The starting design was a 68-residue minibinder that laid two helices along a helical stretch of the vacuolar protein sorting-associated protein Ist1 from Helianthus annuus. All structures and effects reported here came from computational prediction, not measurement.

Target sequence: MKFFANMFEAWFKRKFDTKCKLNINLTLMRIEIIKRRRNAMQKFLRGDIAELLRLGHDSEAYRRVGRLYLDQNRTLCYDFVGKYCTLISDQLTVMNEQSECPDECKEAVSSLIYAAARFGDLPELRKLRTLFSKRYENSFKYFVNKEEMKVQLMQEIAQEHGVEWDPESLDNRLHKSYSSHRFPLDI

Starting design: SERSRRIFFKVEDAFIDVYERAVASVFEAFDDDDDDDDLDVATEVIRKLNQAFVKFLDFFYDKFFRRR

At one end of the interface, binder F8, F9, F64 and F65 gathered around target F44. In the middle, binder I16, Y19, N50, F53 and V54 covered target M29 and I33. Toward the other end, binder F27, L39 and I46 met target T18, L22 and L26. Acidic binder residues paired with target R14, R30, R36 and R37. Each candidate was built on and compared with the reference, the best design up to that point.

Against the starting design, L39->E with N50->V likely lost on binding by a wide margin. The candidate could not be placed reliably on the target. Binder L39 had rested on target T18, while N50 had touched target M29 and hydrogen-bonded to the backbone of target N25. Charging a packing position or removing that hydrogen bond could each have been costly.

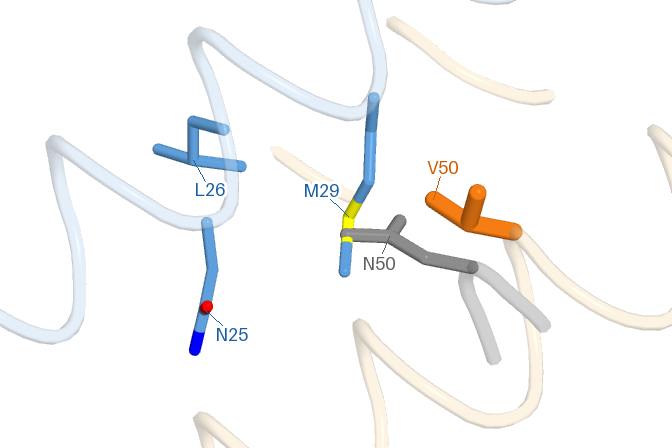
N50->V beside target N25, L26 and M29, with the old side chain gray, the new one orange and target residues blue. Only one of the repeated predictions is pictured each time, with dashes for its possible hydrogen bonds; the text goes by what most predictions agree on, which may be fewer bonds.

Predicted binding under F8->W was impaired. Both rings lay against target A40 and F44. Elsewhere, the binder gained contacts with target K15 and L26, while its T43 left target K21. The larger indole may have fitted less comfortably, but the contacts did not explain the loss.

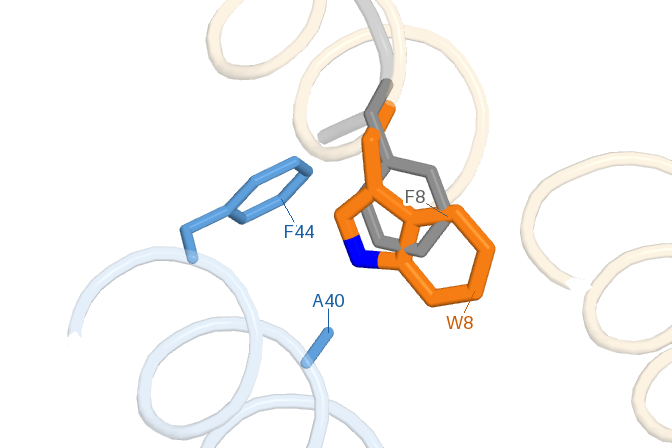
F8->W beside target A40 and F44.

Adding N50->H was expected to make binding much tighter, and this candidate became the reference. The pose shifted, and the hydrogen bond from this position moved from the backbone of target N25 to that of M29. Histidine also packed against target M29, E32 and I33, whereas asparagine had covered only M29. The imidazole probably suited this site by combining a polar group with a broad packing face. Binder L39, R47 and V54 gained contacts with target L22, M29 and R36, respectively, although binder Y19, D40 and T43 gave up some of theirs.

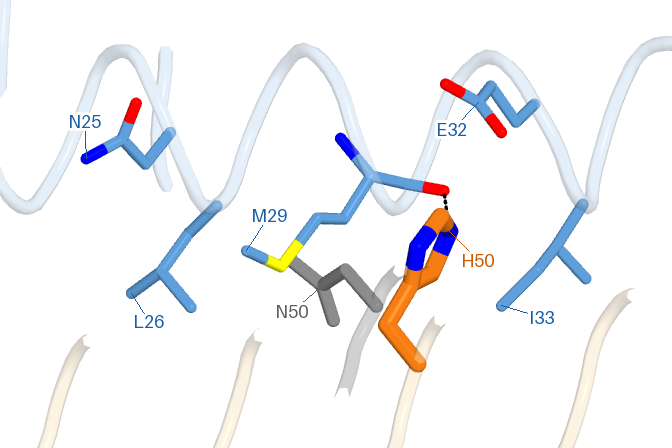
N50->H with target N25, L26, M29, E32 and I33.

The binder was next modified through R67->Q, and its predicted affinity held steady. Neither side chain made lasting contact with the target, which probably explained the indifference. The reference kept R67.

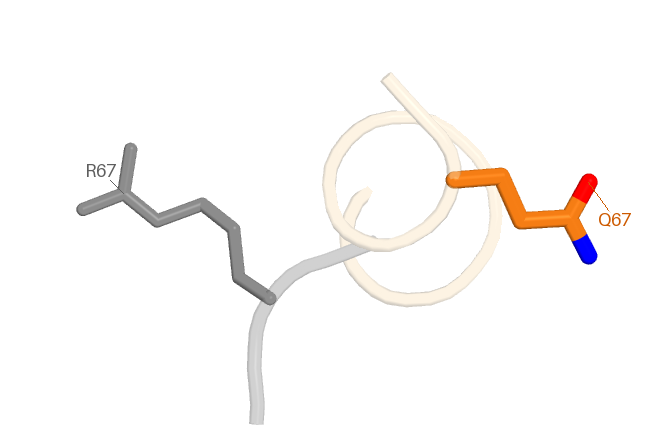
R67->Q, with the old binder laid onto the new pose and no target residue near enough to draw.

The E20->A and D35->N variant, set against the reference, was modelled as a far weaker binder, with no dependable bound arrangement. Binder E20 had formed a salt bridge with target R30, and D35, in the binder's loop, had grazed target R14. Removing negative charge opposite a basic surface may have hurt, but neither substitution could be blamed individually.

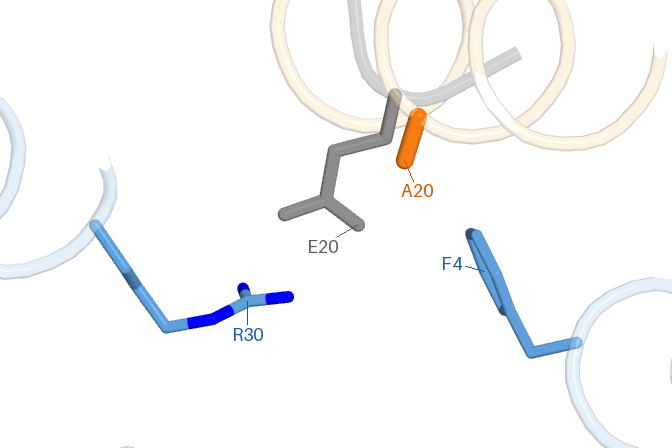
E20->A with target F4 and R30, the variant laid onto the earlier design's pose.

Against the reference, F27->L with T43->L likely won on binding, and both were carried forward. Binder L27 kept the contact with target L22 but no longer reached L26. Where binder T43 had only brushed the surface, leucine packed against target K21 and N25, plausibly using the nonpolar portions of those side chains. Binder D40 gained a salt bridge to target K21, and binder D36 and R47 gained hydrogen bonds to target T18 and N25. The pair may have seated this end better, though their contributions were not separated.

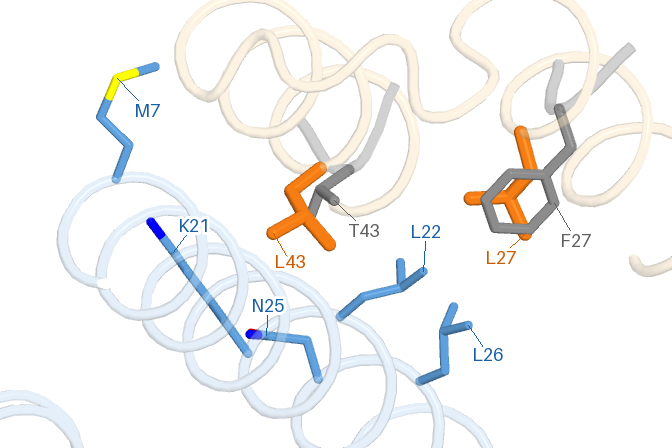
F27->L and T43->L with target M7, K21, L22, N25 and L26.

Computed binding under E20->N and D33->S was preserved, and the reference stood. Binder N20 lost the salt bridge and only skimmed target R30. Binder S33 came just within reach of target R14, and binder L43 gained contact with target L22. The salt bridge therefore appeared dispensable here, cautioning against attributing the earlier E20->A and D35->N result to its loss alone.

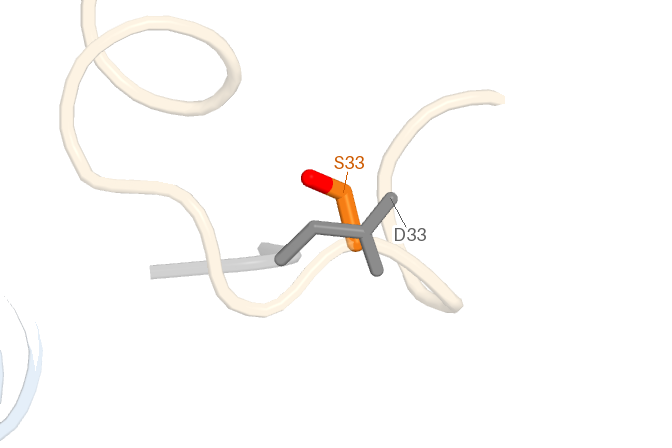
D33->S, with no target residue near enough to draw.

Adding L27->V, D36->E and L57->P was expected to make binding much weaker. Binder V27 still touched target L22. Binder D36 had engaged target R14 and T18, whereas the longer glutamate paired with target K21 and approached the like charge of target D17. Proline, which lacks a backbone amide hydrogen, may have distorted the second helix: nearby, binder F53 lost its packing with target I33, as did D58 and Y61 with target R36. Either disturbance could have contributed.

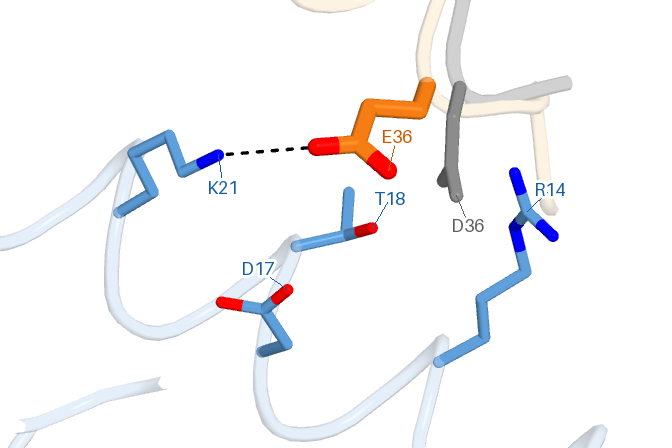
D36->E with target R14, D17, T18 and K21.

When the binder was modified through F8->A and V54->K, its predicted affinity fell. Alanine no longer reached target A40 or F44, and binder F9 and F65 also lost touch with A40. Binder K54 gained a salt bridge to target E32 but placed a positive charge beside target R36, against which valine had packed. A thinner aromatic cluster, repulsion or both may have outweighed the new pairing.

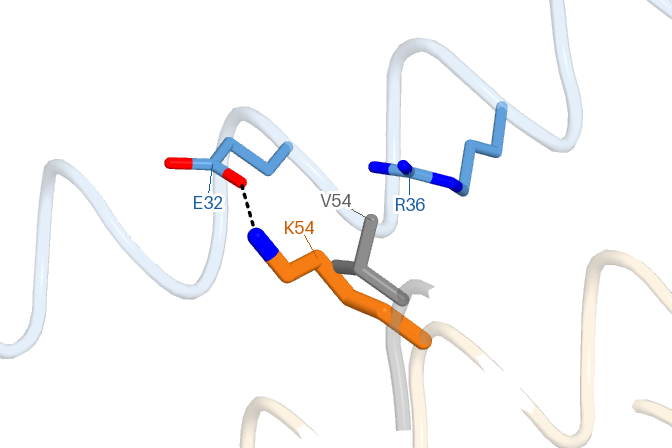
V54->K beside target E32 and R36.

The L39->I variant was predicted to be an equivalent binder and was not adopted. Isoleucine covered target T18 and L22 as leucine had, and binder L43 picked up contact with L22. The site seemed insensitive to where the side chain branched.

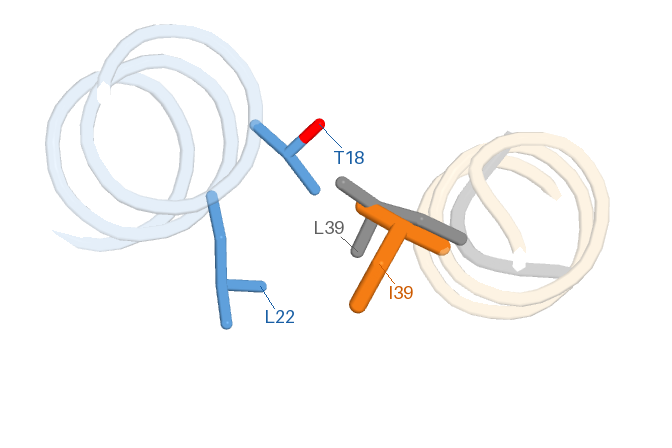
L39->I beside target T18 and L22.

Against the reference, E12->Y, L39->I and R47->K together likely won on binding, giving a new reference. Binder Y12 gave up the salt bridge to target R37 but still lay against it, as aromatic rings often do with arginine. Binder K47 kept contact with target M29 and packed against N25 instead of hydrogen-bonding to it. Binder I39 retained target T18 and L22. Since L39->I alone had been neutral, the gain probably involved one or both of the other substitutions. The contacts offered no clear cause, and some were lost, including a salt bridge from binder R5 to target D48.

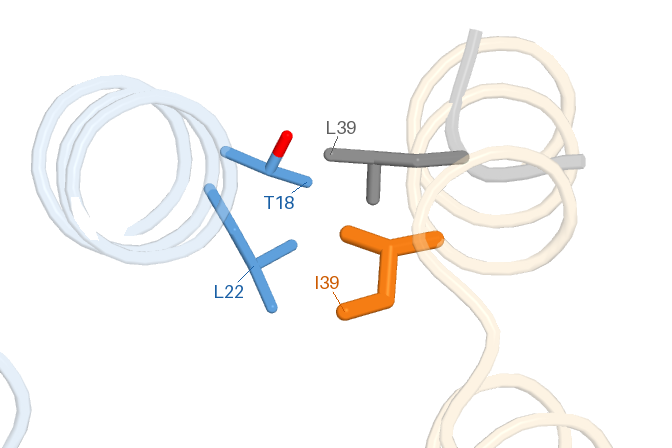
L39->I with target T18 and L22.

Modelled binding under R5->M and I39->Y was preserved, and neither was retained. Methionine lay on target M41 and F44 as arginine had, suggesting that length mattered more than charge there. Tyrosine likewise kept the contacts with target T18 and L22, with no evident benefit from its bulk.

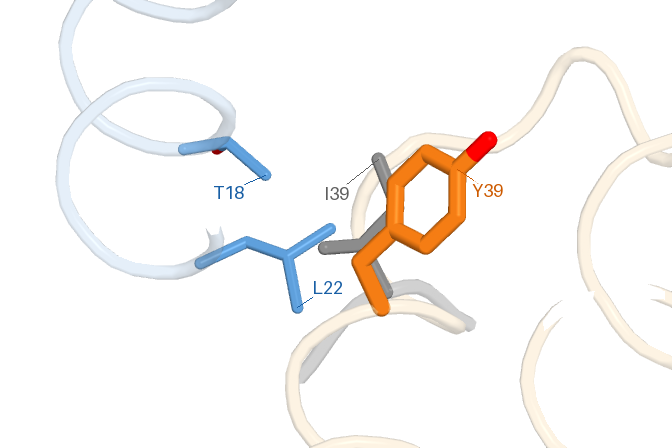
I39->Y beside target T18 and L22.

Adding S1->V, D36->W and V54->Y was expected to weaken binding greatly. Binder position 1 lost only glancing contacts with target F44 and D48. Binder W36 abandoned target T18 and the salt bridge to R14, lying instead on target W11 and K15. Binder Y54 reached target E32 and hydrogen-bonded to R36, but its neighbour F53 lost target I33. Loss of the pairing with target R14 again accompanied a large decline, although it was not isolated.

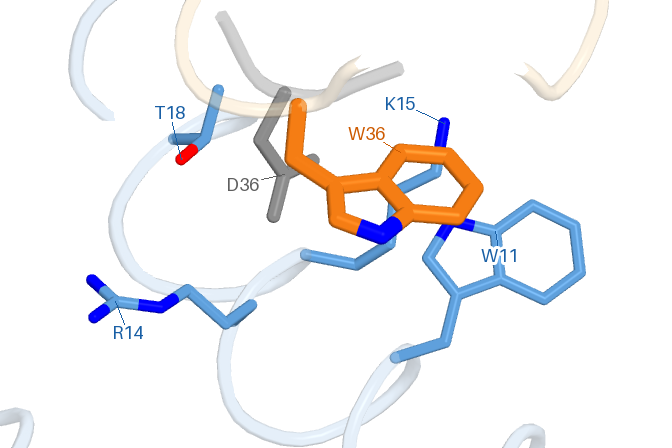
D36->W with target W11, R14, K15 and T18.

With the binder modified through D37->S and L57->F, computed affinity held steady, leaving the reference unchanged. Binder position 37 made no persistent contact in either form. Binder F57 leaned on target R36, whereas leucine had only grazed target I33, but binder D13 lost its salt bridge to target R37. These changes may have cancelled.

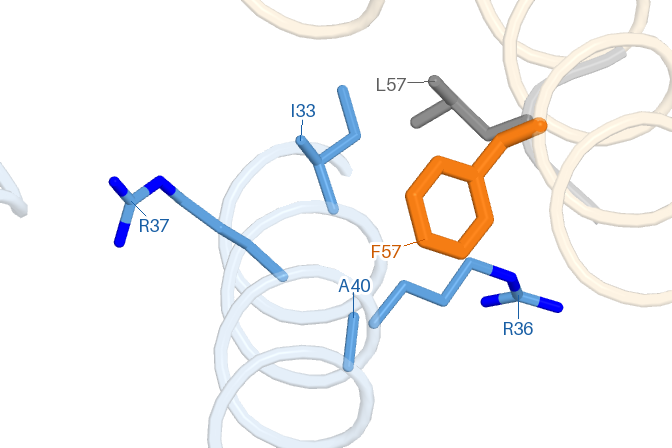
L57->F with target I33, R36, R37 and A40.

The R5->L, D34->H and V54->Q variant, set against the reference, was a weaker binder in the prediction. Binder L5 kept target M41 and F44, while H34 lost the aspartate's salt bridge to target K15. Binder Q54 exchanged packing against target R36 for hydrogen bonding, and the hydrogen bond from binder H50 moved from the backbone of target M29 to E32. The lost charge pair or the rearranged centre may have been responsible.

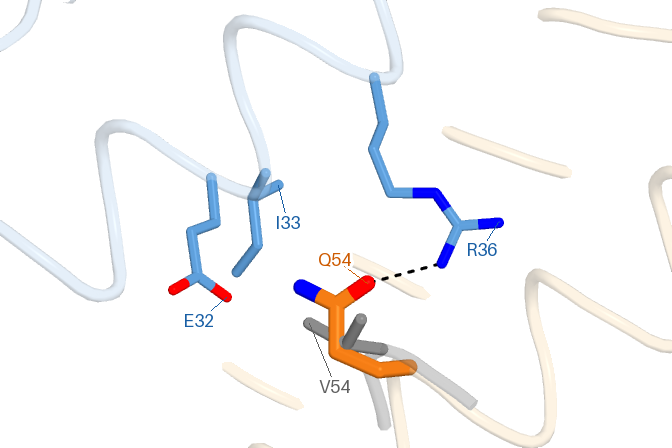
V54->Q with target E32, I33 and R36.

The best design overall carried E12->Y, F27->L, L39->I, T43->L, R47->K and N50->H. Its interface was modelled with confidence, and it was predicted to bind far better than the start.

Final design: SERSRRIFFKVYDAFIDVYERAVASVLEAFDDDDDDDDIDVALEVIKKLHQAFVKFLDFFYDKFFRRR

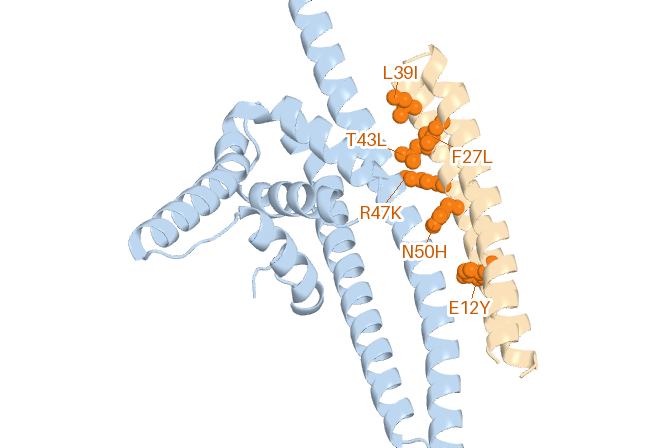
The final complex, with the target pale blue, the binder pale orange and side chains that differ from the start as orange spheres.

The predictions favored a binder with a long, mostly nonpolar face bordered by acids. The clearest preference was histidine at binder position 50, which packed across target M29, E32 and I33 while hydrogen-bonding to the backbone. Around it, binder I16, Y19, I46 and F53 covered the hydrophobic centre, and phenylalanines at 8, 9, 64 and 65 enclosed target F44. Binder L27 and L43 were favored as a pair, as were Y12 and K47 alongside I39, while position 39 accepted leucine, isoleucine or tyrosine. Binder D13, D34, D36, D40 and D58 matched target R37, K15, R14, K21 and R36, though not every salt bridge appeared necessary.

The predictions disfavored tryptophan at binder position 8. Less certainly, because the substitutions came in groups, they also argued against alanine at 8, proline within the second helix, replacing D34 or D36, larger or polar residues in place of V54, and the pairs L39->E with N50->V and E20->A with D35->N.